Side-chain edits in a minibinder against Coil containing protein

The target is Coil containing protein: MPTNYEELSDINKIIYDLFSARWSDDIAKAGIDRMRKQLHKNLTDQLNGYWSGHTAYHLIVDGGFMYDAKSGDKKRLTALGKMFMSSMEKPNANN

The starting binder: SVPKLMRILLHQIALMARVYKLPPKVVQRMINAVKRMIRRGDVTPEGIARVMRLVQRIVARALGDKDAEDTEDDKEDEALN

Here is the predicted structure of the unmutated complex.
């Protein structure tokens, strides 16, 4: 993946900024592919009902990828979250 | 940081409007939510997160998504418009 921020797709710019702001500089420096894989894991874990820690939960909810769910409620992706998960199923189809 | 979070929010609005070809009225609702946040002096990580969630609910409703959830915050924000 290119390291030039201005050449990232719009969704990848969102992901890059989100991890830089809320996760750690180390994962942001590891590159956009690593950030996307981590986001995919975080979302998958939450959708399967696994707890993944406060940092991971708040990253995906406060980043706009998943709705904040009340205790016991079904966790649901936002439109942005659905767009991202679809892009992970076909990574070459999204820049 | 707040500048990065604002950039994320604005990129979300632009991306959703472009990809889903949202009507100008829907885009204006999202922009109005940002303006209300700024007017209230609520440009904080928590304030930005609230607007991000509202934006995603606005998009979901525009797309006919039954998973979208109405909240008291949505109605209150619109009434203060």
């Amino acid at each position: 993946m290119p390291t030039n921020y201005e050449e990232l797709s719009d969704i990848n710019k969102i992901i890059y900024d989100l991890f830089s702001a809320r996760w750690s500089d180390d994962i942001a420096k590891a590159g956009i592919d690593r950030m996307r894989k981590q986001l995919h894991k975080n979302l998958t874990d939450q959708l399967n009902g696994y707890w993944s820690g406060h940092t991971a939960y708040h990253l995906i909810v406060d980043g706009g990828f998943m709705y904040d769910a009340k205790s016991g409620d079904k966790k649901r992706l936002t439109a942005l979250g659905k767009m991202f998960m679809s892009s992970m199923e076909k990574p070459n189809a999204n820049n | 940081s707040v500048p990065k979070l604002m950039r994320i929010l604005l990129h979300q609005i632009a991306l959703m409007a472009r990809v889903y070809k949202l009507p100008p009225k829907v885009v204006q609702r999202m922009i109005n939510a940002v303006k209300r946040m700024i007017r209230r002096g609520d440009v904080t990580p928590e304030g930005i997160a609230r607007v991000m969630r509202l934006v995603q609910r606005i998009v979901a409703r525009a797309l006919g998504d039954k998973d979208a959830e109405d909240t008291e915050d949505d109605k209150e924000d619109e009434a203060l418009n």

Every structure and binding effect described here is a computational prediction rather than a measurement.

The first mutant, I8V, gives a predicted affinity gain and becomes the best design so far. In binder helix 1, Val8 rests against target Asp17 and Leu18 just as isoleucine does. Elsewhere, binder Leu5 reaches target Ala21, and the backbone of binder Pro45 hydrogen-bonds to target Arg22. The smaller side chain may let the helix settle more comfortably.

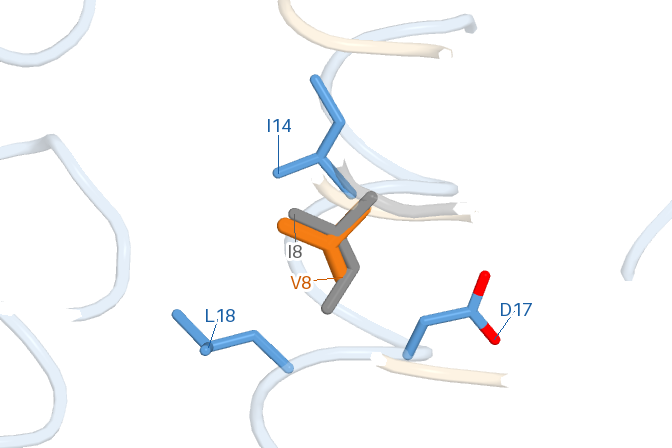
I8V beside target Ile14, Asp17 and Leu18, with the old side chain gray, the new one orange and target residues blue. Throughout, dashed lines are the polar contacts of just the one model drawn; a bond that most other predictions lack is treated as absent in the text.

Relative to the best design so far, K4F/Q12W/T71E is predicted to bind worse. Phe4 spreads over target Asp17, Ser20 and Ala21, while position 71 has no lasting contact either way. Trp12 moves glutamine's hydrogen bond from the backbone of target Gly63 to Gly64 and leaves Ile14. Binder Met16 also loses target Met83, so the large indole may be disturbing nearby packing.

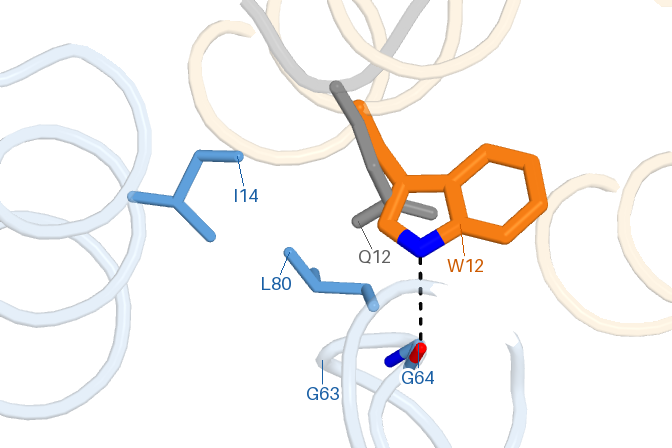
Q12W with target Ile14, Gly63, Gly64 and Leu80.

In this model, R53N appears to leave binding no better or worse, so it is not kept. In binder helix 3, Arg53 forms a salt bridge with target Asp62, whereas asparagine only grazes target Met66, Tyr67 and Asp68. New hydrogen bonds from binder Gln56 to the target backbone at Ala79 and Leu80 may compensate.

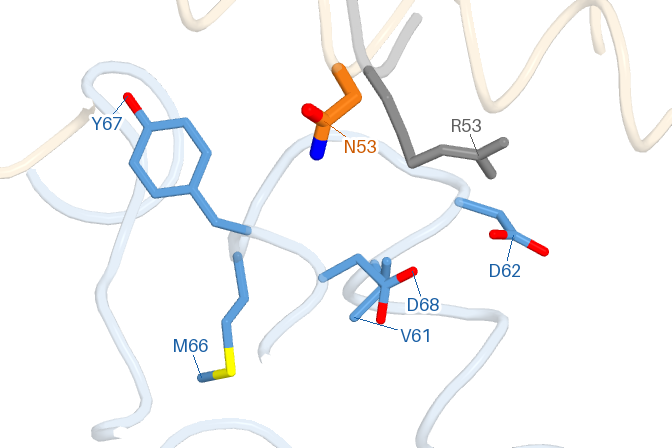
R53N with target Asp62, Met66, Tyr67 and Asp68.

Mutant K4R/H11W/E72A comes out about level in predicted affinity and is set aside. Arg4 adds a salt bridge to target Asp17. Trp11 keeps histidine's contacts with target Lys13 and Ile14, reaches Asp10 and hydrogen-bonds to Tyr5, while binder position 72 stays out of the interface. The contacts do not explain why these additions bring no gain.

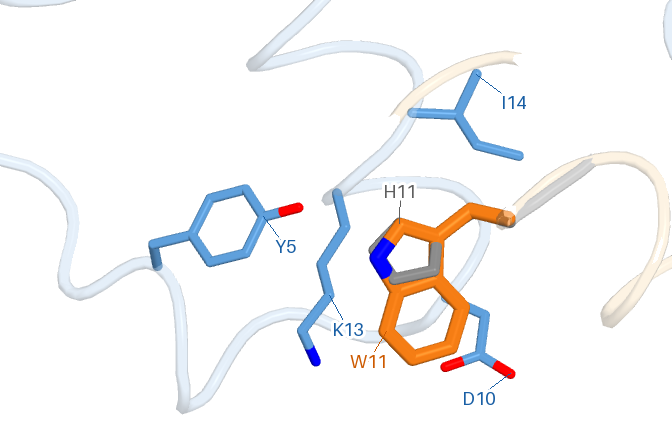
H11W with target Tyr5, Asp10, Lys13 and Ile14.

Compared with the best design so far, Q56Y is expected to bind far worse. In helix 3, Gln56 fits against target Gly64 and Thr78. Tyrosine hydrogen-bonds to the Gly64 backbone but gives up Thr78, and binder Met16 and Asp67 lose their packing against target Met83 and Arg76, respectively. This lone edit suggests that a rigid ring fits poorly here and displaces other parts of the interface.

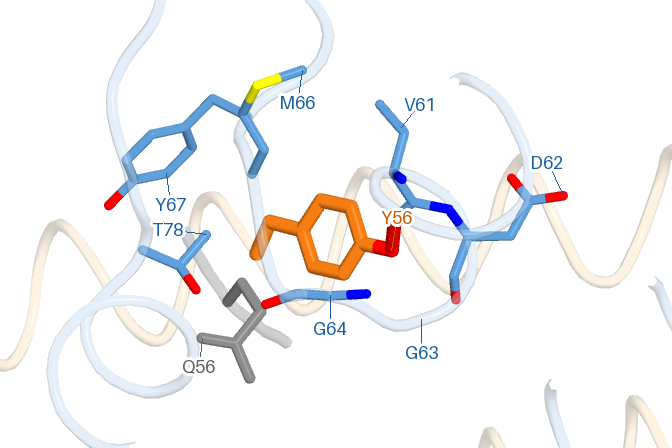
Q56Y with target Gly63, Gly64, Tyr67 and Thr78.

As modelled, R7F/L15K/E69T leaves the binder far worse at binding. The mutant cannot be placed reliably on the target, so only the old contacts offer clues. Binder Arg7 lies against target Tyr5 and pairs with Asp17, binder Leu15 covers target Ile11 and Met83, and binder Glu69 has no stable partner. Removing a salt bridge and putting a charge on a hydrophobic patch could both be costly.

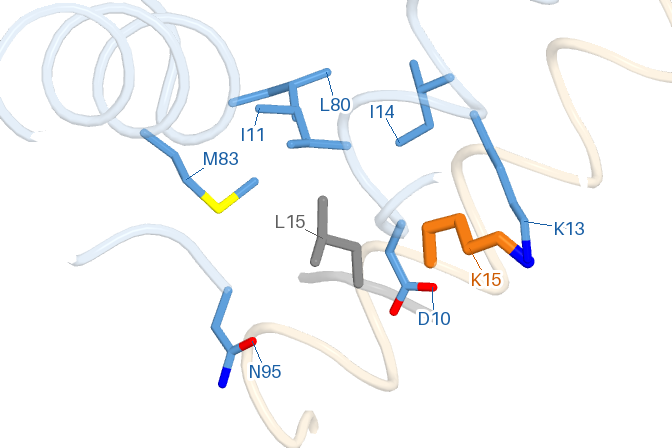
L15K with target Asp10, Ile11, Ile14 and Met83.

For K4R/R18K/A60I, the prediction is a loss of affinity. Arg4 again pairs with target Asp17, and Ile60 meets target Tyr67 more fully than alanine does. However, the shorter Lys18 drops arginine's salt bridge to target Asp10, and the binder loop loses Asp65's bridge to target Lys82 and Asp67's packing against target Arg76. Since K4R also appears in a neutral mutant, the other edits are the likelier causes.

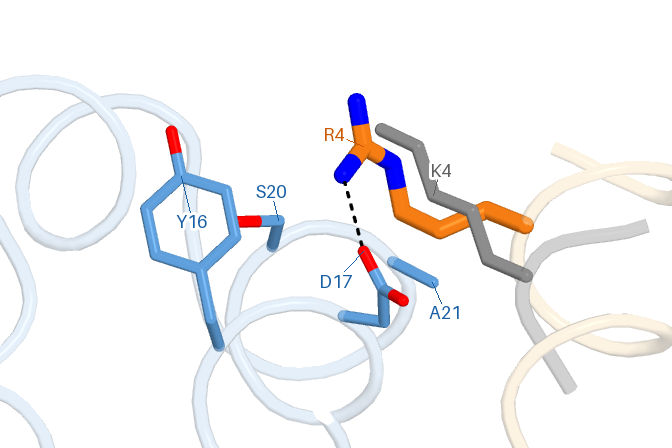
K4R with target Asp17, Ser20 and Ala21.

Against the best design so far, K4Q/R57G/L63M is computed to bind worse. Gln4 keeps target Ser20 and adds Ala21, but positions 57 and 63 lose their faint contacts with target Tyr67 and Ala79. The same loop contacts with target Lys82 and Arg76 disappear again. Glycine may loosen helix 3 ahead of that loop, although its effect is not isolated.

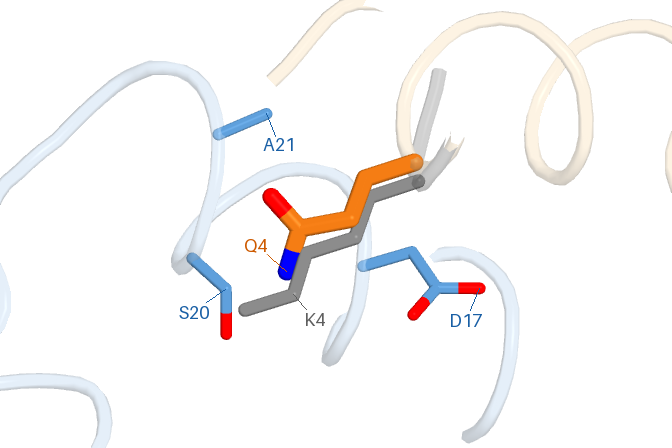
K4Q with target Asp17, Ser20 and Ala21.

In the model, S1N/H11R/A49Y appears to improve binding, and these edits join I8V in the best design so far. Asn1 hydrogen-bonds to the backbone of target Ala21, which serine hardly reaches. Arg11 retains target Lys13 and Ile14 and adds a salt bridge to Asp10, despite the nearby positive charge of Lys13. Tyr49 keeps alanine's contact with target Asp62 and extends to Arg22. Each offers a plausible benefit, so the credit stays with the set.

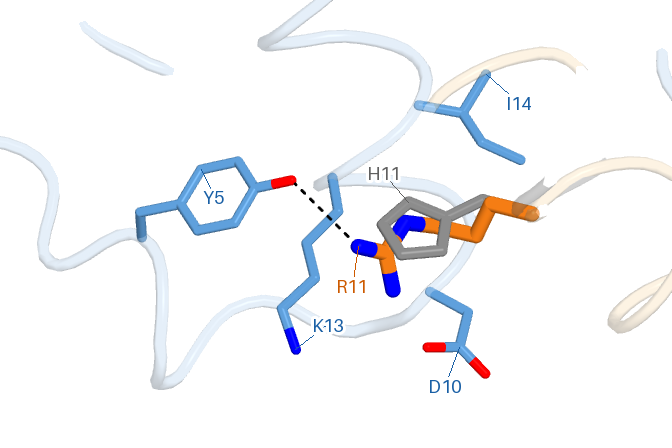
H11R with target Tyr5, Asp10, Lys13 and Ile14.

Mutant R11I/R53P/Q56H shows a large predicted affinity loss. Ile11 preserves the packing but cannot pair with target Asp10. Pro53 gives up the bridge to target Asp62 and probably distorts helix 3. His56 shifts a hydrogen bond from the backbone of target Leu80 to Gly64, and binder Met16 loses target Met83. This resembles Q56Y, though the proline could matter as much.

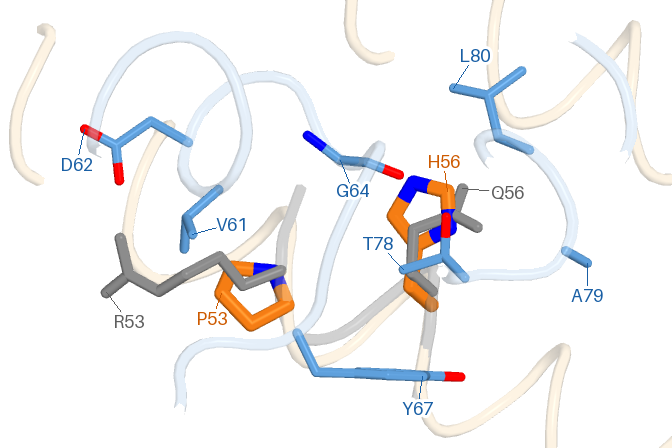
Q56H and R53P with target Asp62, Gly64, Thr78 and Leu80.

Relative to the best design so far, Y49A/R53N/D70Y is predicted to bind about the same and is not carried forward. Ala49 lets go of target Arg22, which binder Leu5 picks up. Asn53 exchanges the bridge to target Asp62 for a hydrogen bond to the Val61 backbone, and binder position 70 remains unengaged. Neither Tyr49 nor Arg53 looks indispensable.

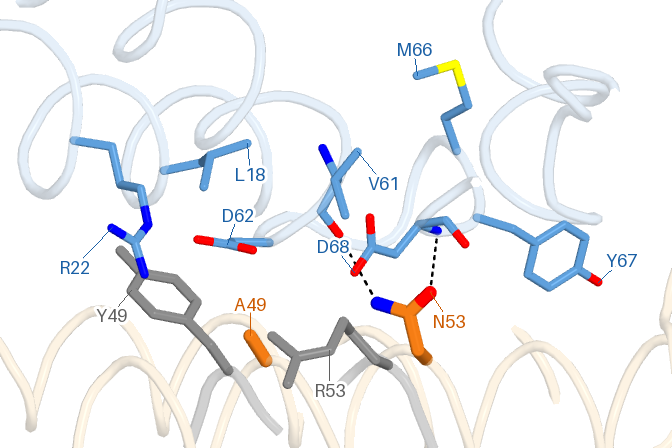
R53N and Y49A with target Arg22, Val61 and Asp62.

The model has L15Y/Y20E/R53V making the binder worse at binding. Tyr15 touches more of the target than leucine does, adding Asp10, Ile14 and Leu80. Meanwhile, Glu20 largely withdraws from target Ala79 and Met83, and Val53 cannot form the bridge to target Asp62. Losing that bridge is tolerated with R53N, so a charge beside the hydrophobic patch or crowding at position 15 seems a likelier explanation.

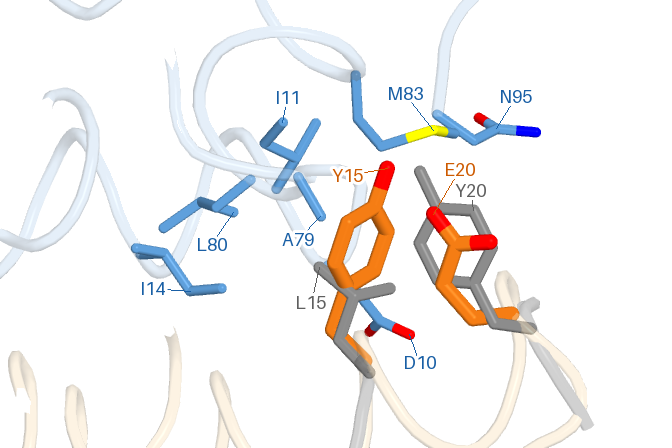
L15Y and Y20E with target Ile11, Ile14, Ala79 and Met83.

With V8M/A60V/D67Q, predicted affinity falls. Met8 adds target Ile14, but binder Gln12 loses that same residue, hinting at competition for space. Val60 leans on target Tyr67 as binder Arg57 leaves it. In the loop, Gln67 loses both the packing and the backbone hydrogen bond that aspartate makes with target Arg76. Any of these could contribute.

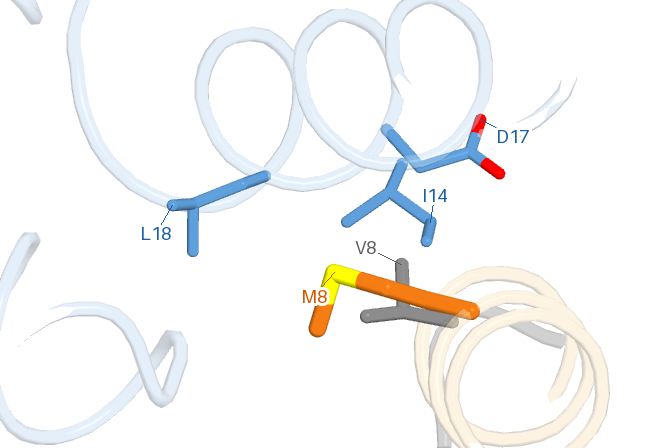
V8M with target Ile14, Asp17 and Leu18.

Next to the best design so far, L15V/Y20W/Y49K is expected to bind far worse. The shorter Val15 touches target Asp10 and Ile14 instead of Ile11 and Met83, while Trp20 keeps tyrosine's partners, target Ala79 and Met83. Lys49 puts a positive charge close to target Arg22. Poorer hydrophobic coverage and repulsion may outweigh the new salt bridges from the binder loop to target Lys82 and Arg76.

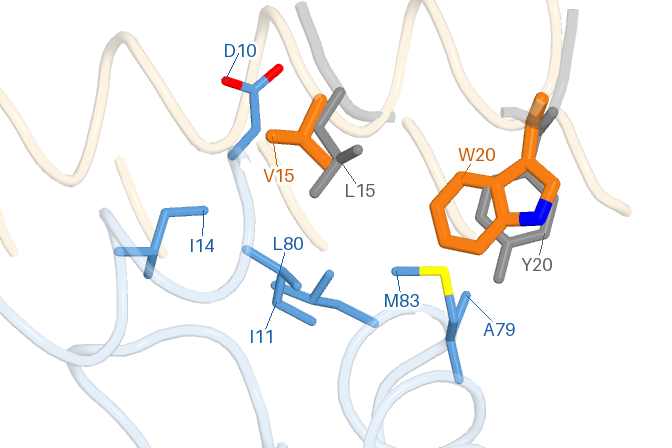
L15V and Y20W with target Ile11, Ile14, Ala79 and Met83.

In this model, M52I appears to make little difference to binding, and the best design so far stands. Both side chains sit against target Gly63 from helix 3, suggesting that either hydrophobic shape can cover this stretch of backbone. Elsewhere, binder Arg7 loses its hydrogen bond to target Tyr5.

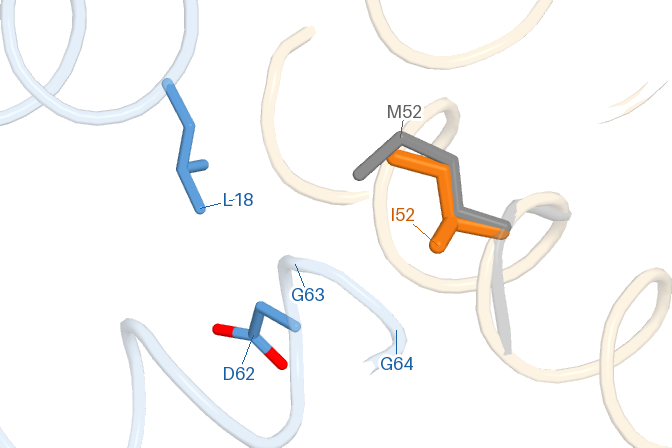
M52I with target Leu18, Asp62, Gly63 and Gly64.

Mutant N1F/R11Y/Y49G brings a steep drop in predicted affinity. Phe1 still touches target Ala21 but loses the hydrogen bond. Tyr11 keeps target Lys13 and Ile14 without the Asp10 salt bridge, and Gly49 leaves target Arg22 and Asp62 altogether. The direct contacts gained with S1N/H11R/A49Y are mostly gone, and glycine may also destabilize helix 3.

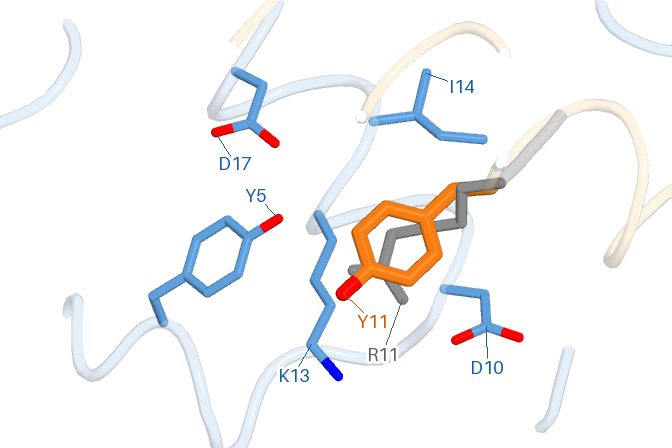
R11Y with target Asp10, Lys13 and Ile14.

Compared with the best design so far, Q12M/L15F/A60S is predicted to bind worse. Met12 lacks the amide that hydrogen-bonds to the backbone of target Gly63, and it only brushes Ile14 and Leu80. Phe15 keeps target Ile11 and Met83, and Ser60 gains a hydrogen bond to target Tyr67. Losing Gln12 is a plausible cause, consistent with the Q12W mutant, though neither tests it alone.

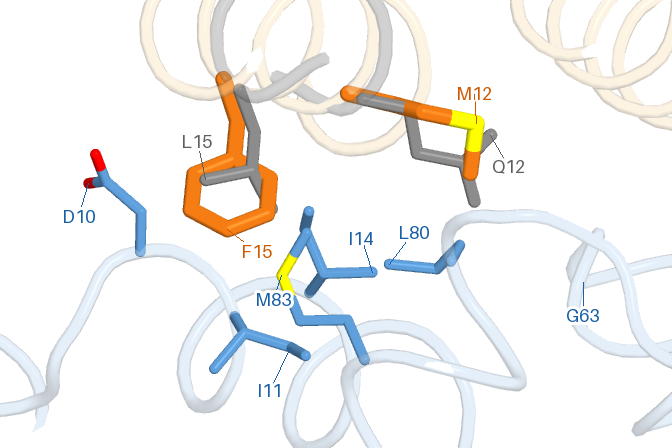
L15F and Q12M with target Ile11, Ile14, Gly63 and Leu80.

As modelled, M52I/E69P/D70Y leaves the binder better at binding, and the edits are kept. Ile52 stays on target Gly63, and Tyr70, like aspartate, finds no lasting partner. Pro69 settles against target Tyr67 where glutamate has no stable contact, and binder Asp67 trades its backbone hydrogen bond with target Arg76 for a salt bridge. Since M52I alone and the earlier mutant containing D70Y are both about neutral, proline shaping the loop is a reasonable but unproven explanation.

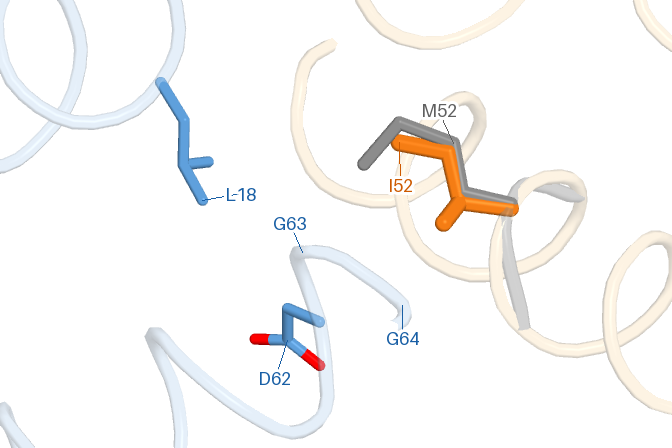
M52I with target Leu18, Asp62, Gly63 and Gly64.

The best design overall carries S1N/I8V/H11R/A49Y/M52I/E69P/D70Y, has a confidently modelled interface, and is predicted to bind far better than the start: NVPKLMRVLLRQIALMARVYKLPPKVVQRMINAVKRMIRRGDVTPEGIYRVIRLVQRIVARALGDKDAPYTEDDKEDEALN

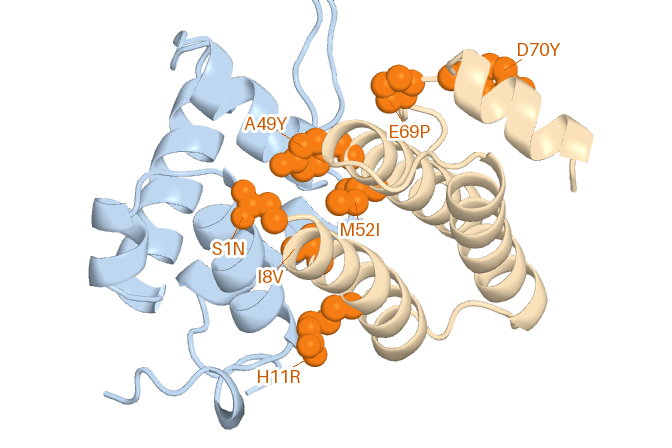
The final complex, with the target pale blue, the binder pale orange and side chains that differ from the start as orange spheres.

For this target, the predictions favor a binder whose helix 1 combines fitted hydrophobic packing with positive charges. That means a compact Val8 against target Asp17 and Leu18, and binder Leu15, Met16, Val19 and Tyr20 over the patch formed by target Ile11, Ala79, Leu80 and Met83. Arginines at binder positions 7, 11 and 18 pair with target Asp17 and Asp10.

They also favor glutamines at binder positions 12 and 56, beside target Gly63 and Gly64, with the clearest evidence at 56. The binder loop does best with Asp67 at target Arg76 and Pro69 at target Tyr67. There is more freedom at binder position 49 (tyrosine or alanine), 52 (methionine or isoleucine) and 53 (arginine or asparagine). Avoid a ring at 56 and, on the weaker evidence of combined edits, replacing Gln12 or Leu15, adding charge on the hydrophobic patch, placing lysine beside target Arg22, or putting glycine or proline within helix 3.